Q: The target is a chaperone DnaJ C-terminal domain-containing protein from Mesangiospermae: MFGGGGGRAVKAAPIERKLPCSLEELYKGTTKKMKISREIADASGKTIPVEEILTIDVKPGWKKGTKITFPEKGNEKPNTIASDLVFIIDEKPHPVYTRDGNDLVATQKIPLADALTGHTVHLTTLDGRSLTVPISSVIHPGYEEVVRGEGMPLPKEPSKKGNLRVKFDIKFPARLTPDQKSGVKRLLGQ

The starting minibinder is: MSEEEKKKAKMIIFEVDEDVDEEEYSELQKKALRIIGGPMIFDNPKEFKKEAKKLIKEEEEEEE

The predicted pose of the binder on its target:
């Protein structure tokens, strides 16, 4: 910062706004067009409305907190320099996936019988592919199935991806019949 | 930036998608921009349209 004290115009703090993106958009990349309307002062001091479309090219793998700056695209006020307009990437909730860095996490509710005998998970990937994950082992509490390369693209190297981690929420029956209790004790008891 | 400065920054921002009637939205933005006291940001044009029409209707009713 150079220059002396008061009387000179100063640039206002940036105007920062969240740009909500779905995980699908962050997976594939997308072009977002933001229409802005603002008032500027003309030479006579009257205000006029101006409209502008700003283009944001969201790259695959971008993360929450990524900033996109448009210099001096805030309002022009008397005696100030227009502030910068900054968009900050935000992640929308997704019904199936949550993001953990470069990984995706999907939690599947399965019945206890499936956890003990095997389960096949069916998912739709963020780019629309069908993904089938067969699990023949016992799914204990805390078990995670890792599907390599089915996470989010890495921002600097989008051909590489993190992992998908499939977690399980095991549903126990509220009640068992006497025959069911006897069967479980016979098969699993000691 | 002070709270008063934020309120004086009249700006409307929304994401444009393929279904937007550009003329209708431009007119709504002009009318809403005259009414608002600060920035308004929306996720999509449908949400902007809903809120802008509400604001304009309320302003017209107050002047009546």
């Amino acid at each position: 910062m150079f220059g002396g004290g008061g009387g000179r115009a100063v640039k206002a703090a940036p105007i920062e706004r969240k740009l909500p993106c779905s995980l699908e958009e962050l997976y594939k990349g997308t072009t977002k067009k933001m229409k802005i309307s603002r008032e500027i002062a003309d030479a006579s001091g009257k205000t006029i409305p101006v409209e502008e479309i700003l283009t944001i090219d969201v790259k695959p793998g971008w993360k929450k907190g990524t900033k996109i700056t448009f210099p001096e695209k805030g309002n022009e006020k008397p005696n100030t320099i227009a502030s910068d307009l900054v968009f900050i990437i935000d992640e929308k909730p997704h019904p199936v996936y949550t993001r953990d860095g470069n990984d995706l996490v999907a939690t599947q509710k399965i019945p206890l019988a499936d956890a003990l005998t095997g389960h096949t998970v069916h998912l739709t990937t963020l780019d629309g592919r069908s993904l089938t994950v067969p699990i023949s082992s016992v799914i204990h509490p805390g078990y995670e199935e890792v599907v390599r390369g089915e996470g989010m693209p890495l921002p600097k190297e989008p051909s590489k991806k993190g992992n998908l981690r499939v977690k399980f929420d095991i549903k126990f029956p509220a009640r068992l019949t006497p025959d069911q209790k006897s069967g479980v004790k016979r098969l699993l008891g000691q | 930036m002070s709270e008063e400065e934020k309120k004086k920054a009249k700006m409307i921002i929304f994401e444009v998608d393929e279904d937007v009637d550009e003329e209708e939205y431009s007119e709504l933005q002009k009318k809403a921009l005259r009414i608002i006291g600060g920035p308004m940001i929306f996720d999509n044009p449908k949400e902007f349209k809903k809120e802008a029409k509400k604001l304009i209707k309320e302003e017209e009713e107050e002047e009546e």

A: Every structure and outcome here comes from a prediction model, with no binding measured.

Q: Would ordering I41F give me a better binder than I have now?

A: Yes, a better one is predicted. Position 41, on the binder's second strand, rests against target R17 before and after. The broader ring probably covers more of the arginine's side chain. This becomes the parent.

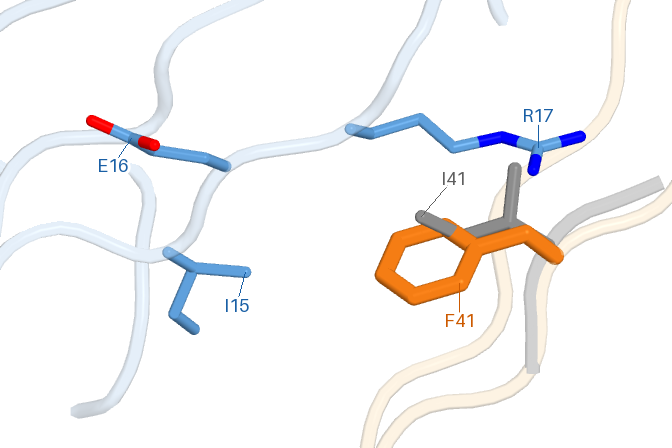
I41F near target I15, E16 and R17, with the old side chain gray, the new orange and target residues blue. Here and below, any dashes link polar atoms that lie close in one sampled model; only those that persist from model to model count as bonds in the text.

Q: Characterise the binding outcome of F41S.

A: Predicted binding is severely impaired. Phenylalanine lies against target R17, whereas with serine the binder has no reliable placement. A small polar group probably cannot supply the surface needed here. F41 stays.

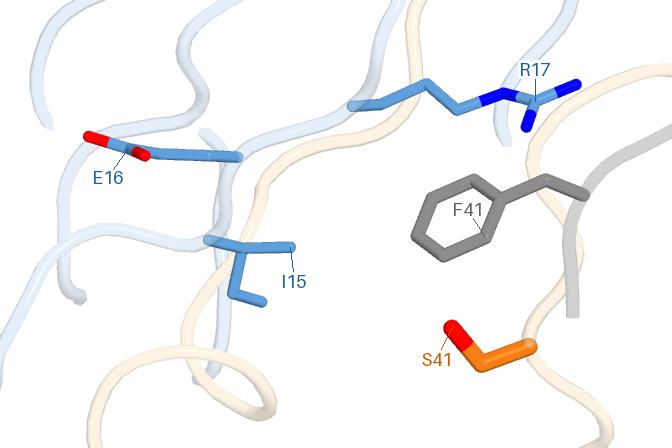
F41S laid onto the parent's pose, near target I15, E16 and R17.

Q: In your opinion, does F14Y+Q29I push affinity up or down?

A: Up sharply, in the model. On the binder's first strand, Y14 keeps phenylalanine's contact and backbone hydrogen bond with target K35. On its second helix, I29 still touches target S37 but gives up glutamine's hydrogen bond there and its K35 contact. Binder I13 also loses target M34, and binder S26 its bond to target E51. These losses don't explain the gain, and neither substitution can be credited alone. Both carry forward.

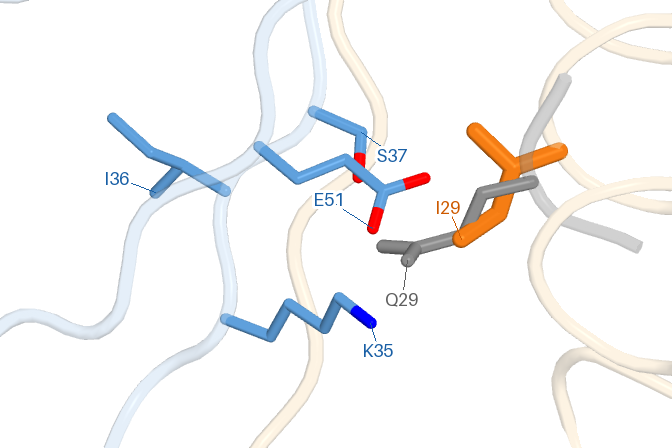
Q29I near target K35, I36, S37 and E51.

Q: I'm tempted to drop E5K+F41W. Would I miss a better binder?

A: No, it is expected to bind about the same. Position 5, on the binder's first helix, makes no lasting target contact with either charge. Tryptophan keeps target R17 and adds E16, so a larger ring seems tolerated, without evident benefit. The parent stands.

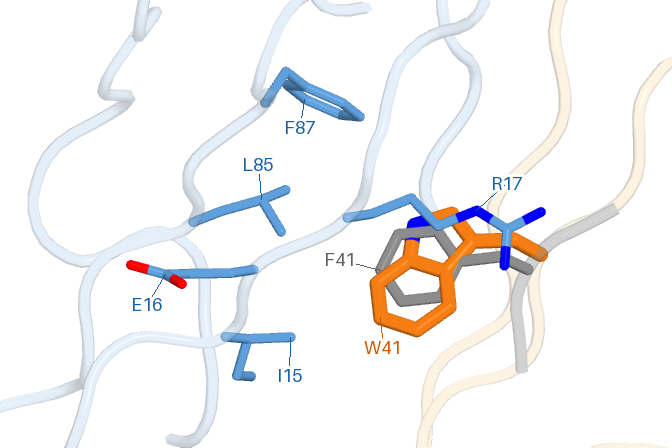
F41W near target I15, E16, R17, L85 and F87.

Q: What does A9S do to the strength of the complex?

A: Nothing notable is predicted. In the loop before the binder's first strand, alanine touches target I15 and N75, while serine keeps only N75. The I15 contact seems to matter little. A9 stays.

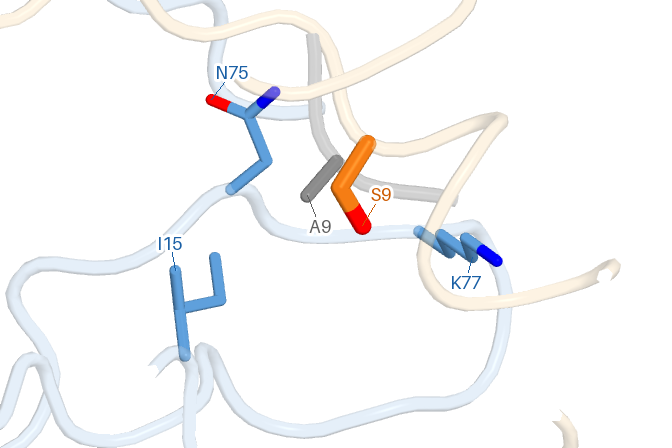
A9S near target I15, N75 and K77.

Q: Is L33V+F41I a stronger or weaker binder than the parent?

A: Much weaker, by prediction, with no dependable pose. In the parent, L33 on the second helix reaches target S37, R38 and E39, and F41 covers target R17. Shrinking both may remove too much nonpolar surface, though their shares can't be separated. Neither is kept.

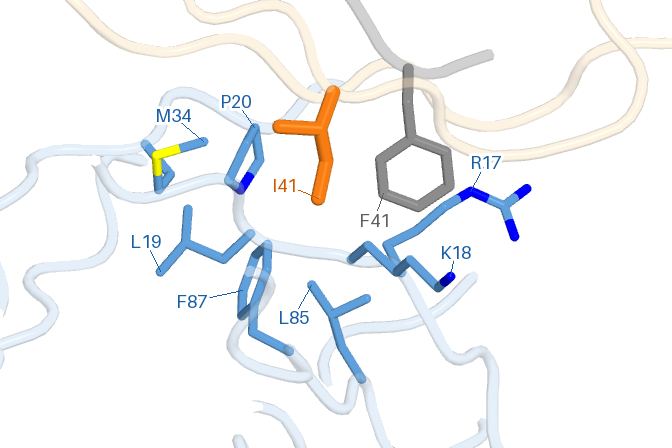
F41I near target R17, K18, L19, P20, M34, L85 and F87.

Q: Would ordering Y14F+F41I get me a better binder?

A: No, a worse one is predicted. Position 14 still holds target K35, and position 41 still meets target R17. Undoing the first round's gain probably contributes, but the role of tyrosine's hydroxyl remains unresolved. The parent stands.

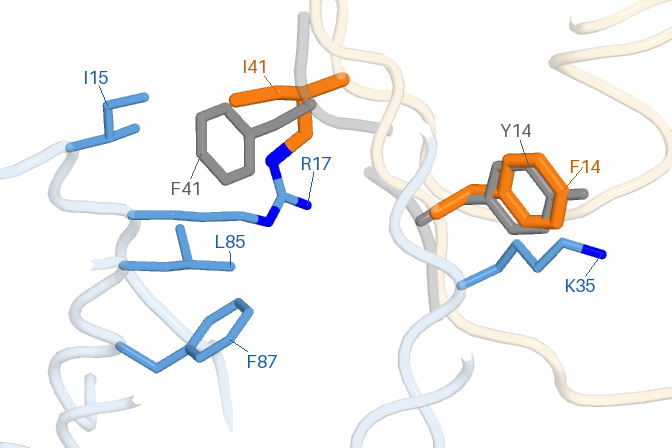
Y14F+F41I near target I15, R17, K35, L85 and F87.

Q: Characterise the binding outcome of I29H.

A: Modelled binding improves. Isoleucine touches only target S37, while histidine also reaches K35 and E51 and hydrogen-bonds to E51. Binder S26 regains its own bond to that glutamate. A ring offering both flat surface and a hydrogen-bond donor seems to suit this polar patch. This is the new parent.

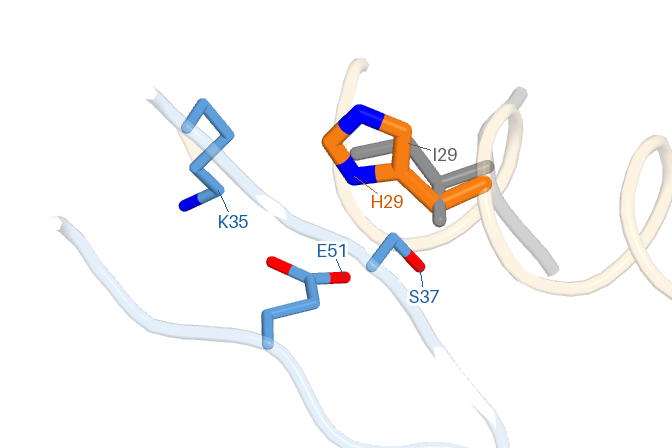
I29H near target K35, S37 and E51.

Q: Do you think P39I moves affinity up or down?

A: Neither direction, the prediction suggests. In a binder loop, proline grazes target I15 and isoleucine settles against it. However, binder F41 loses I15, binder K10 loses target E39, and H29 switches its hydrogen bond from target E51 to S37. Gains and losses may cancel. P39 stays.

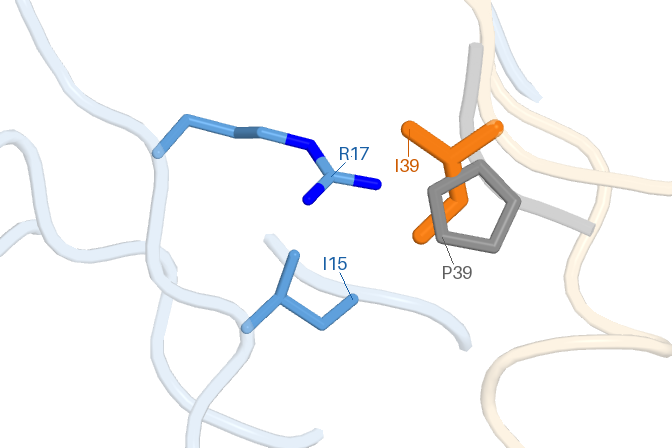
P39I near target I15 and R17.

Q: If I drop K8R+A9G from the panel, do I miss a better binder?

A: No, computed binding is about the same. Position 8, on the binder's first helix, trades a faint contact with target K77 for one with N75. Glycine only brushes those two, where alanine rests on N75. Binder D43 gains a salt bridge to target R17, to no net effect. Neither substitution is kept.

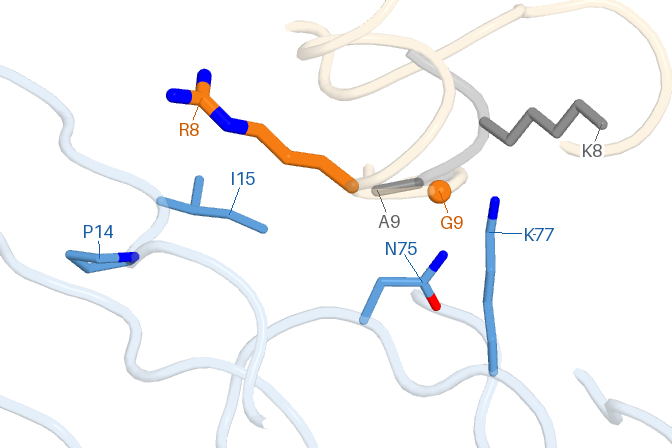
K8R+A9G near target P14, I15, N75 and K77, with the parent laid onto the variant's pose.

Q: What does K8R alone do to the complex's strength?

A: Nothing notable in the model. Lysine skims target K77, and arginine finds no consistent partner, so this position looks peripheral. The D43 salt bridge appears again, while binder K10 loses target E39 and binder F42 loses its backbone hydrogen bond to target R17. K8 stays.

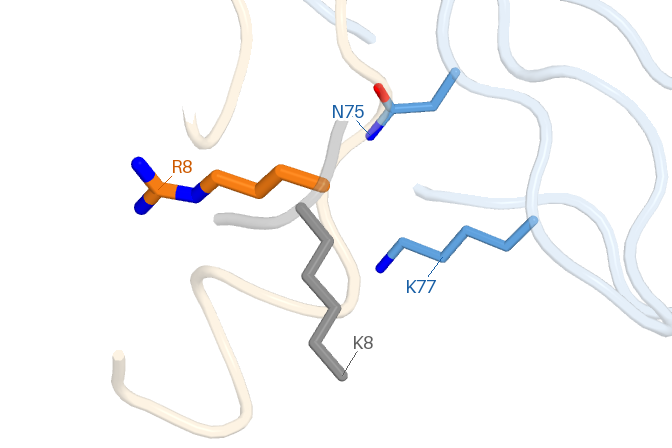
K8R near target N75 and K77.

Q: Is D43E stronger or weaker than the parent?

A: Neither, it is predicted to be on par. In the loop after the binder's second strand, aspartate just reaches target R17, and glutamate just reaches target K92. Neither acid seems firmly engaged, and F42's backbone bond to R17 is lost at no clear cost. D43 stays.

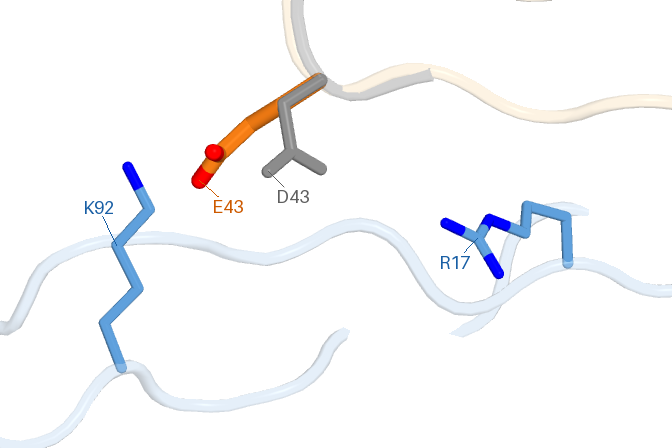
D43E near target R17 and K92.

Q: Would ordering M11Y give me a better binder?

A: No, a worse one is expected. On the binder's first strand, methionine nestles among target I15, R38, G74 and L85. Tyrosine keeps these, adds I36 and K73, and hydrogen-bonds to K73's backbone. Binder D43 gains its salt bridge and K10 loses target E39. The added contacts don't explain the decline, though a rigid ring may fit less comfortably than a flexible chain. M11 stays.

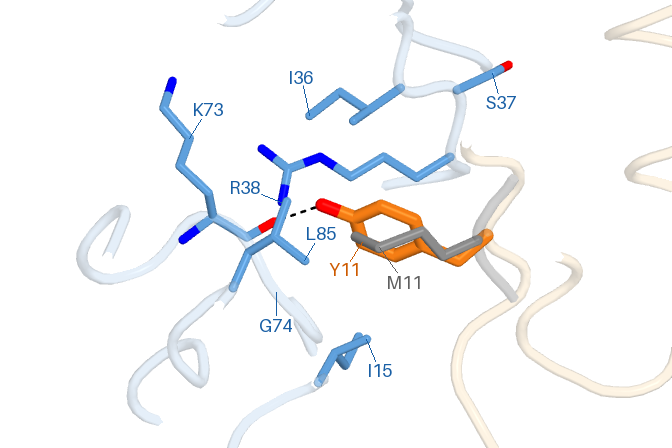
M11Y near target I15, I36, S37, R38, K73, G74 and L85.

Q: Characterise the binding outcome of E15R.

A: Predicted binding is impaired. At the end of the binder's first strand, glutamate forms a salt bridge with target K32 and touches M34. Arginine keeps M34 but brings positive charge near target K32 and K92, so repulsion is the likely cause. Binder V16 gains contact with target K33, but F41 loses target I15 and F42 its backbone bond. E15 stays.

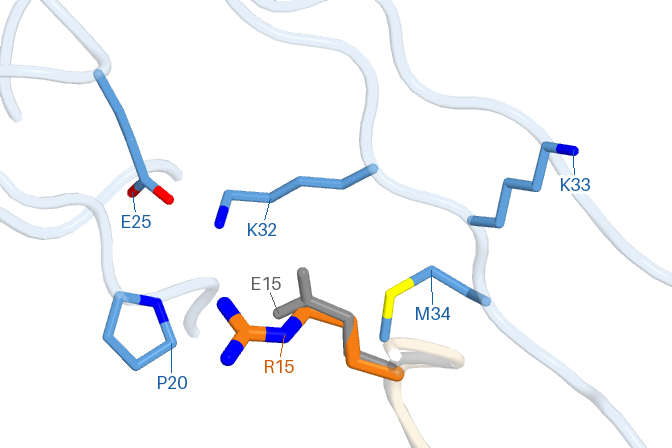
E15R near target P20, E25, K32, K33 and M34.

Q: Which way does I12A+D43N push affinity?

A: Far down in the prediction, which no longer places the binder reliably. In the parent, I12 pairs backbone to backbone with target S37, and D43 only grazes target R17. Alanine can make the same backbone bond but favors strands less, so it may loosen the pairing. Asparagine also removes a charge, and neither substitution is isolated. Both are discarded.

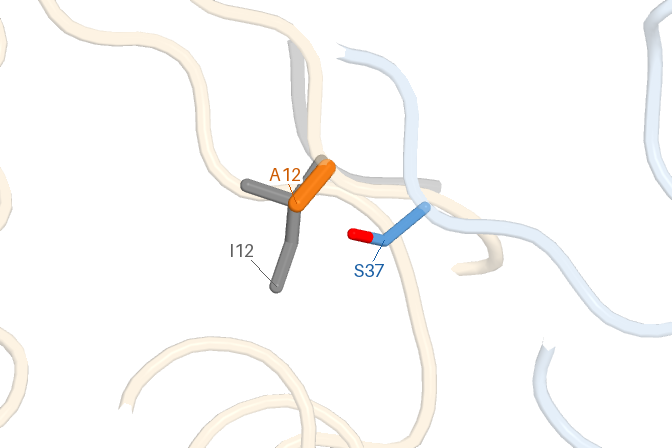
I12A near target S37.

Q: Which design is best overall?

A: The start with F14Y+Q29H+I41F, predicted to bind far better than the original, with a confidently modelled interface: MSEEEKKKAKMIIYEVDEDVDEEEYSELHKKALRIIGGPMFFDNPKEFKKEAKKLIKEEEEEEE

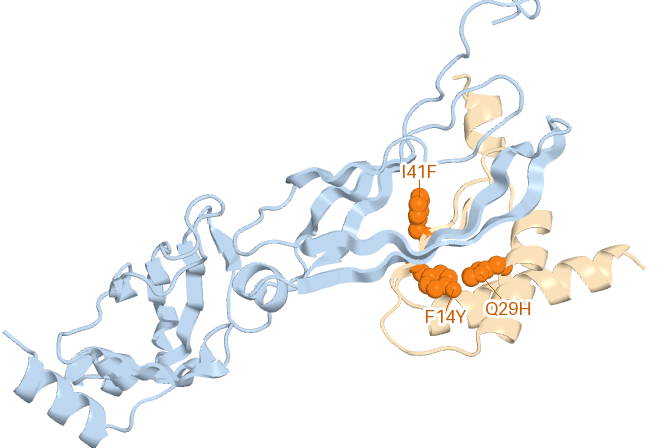
The final complex, with the target pale blue, the binder pale orange and side chains differing from the start as orange spheres.

Q: What does this target want from a binder?

A: The predictions favor an extended segment whose backbone pairs with target K33, K35 and S37, here through binder V16, Y14 and I12. Along it, they favor flexible, nonpolar M11 against target I15 and L85, and an acid at 15 facing target K32. The best design also sets nonpolar I13 against target I36, L85 and F87, and aromatic Y14 against K35.

Beyond that strand, they favor an aromatic ring at binder 41 over target R17, and histidine over isoleucine at 29, near target E51. L33 and I12 look worth keeping, although each is changed only alongside another substitution.

They disfavor serine at 41, tyrosine at 11 and arginine at 15. The substitutions tried at binder 5, 8, 9 and 39, and glutamate at 43, offer no predicted gain.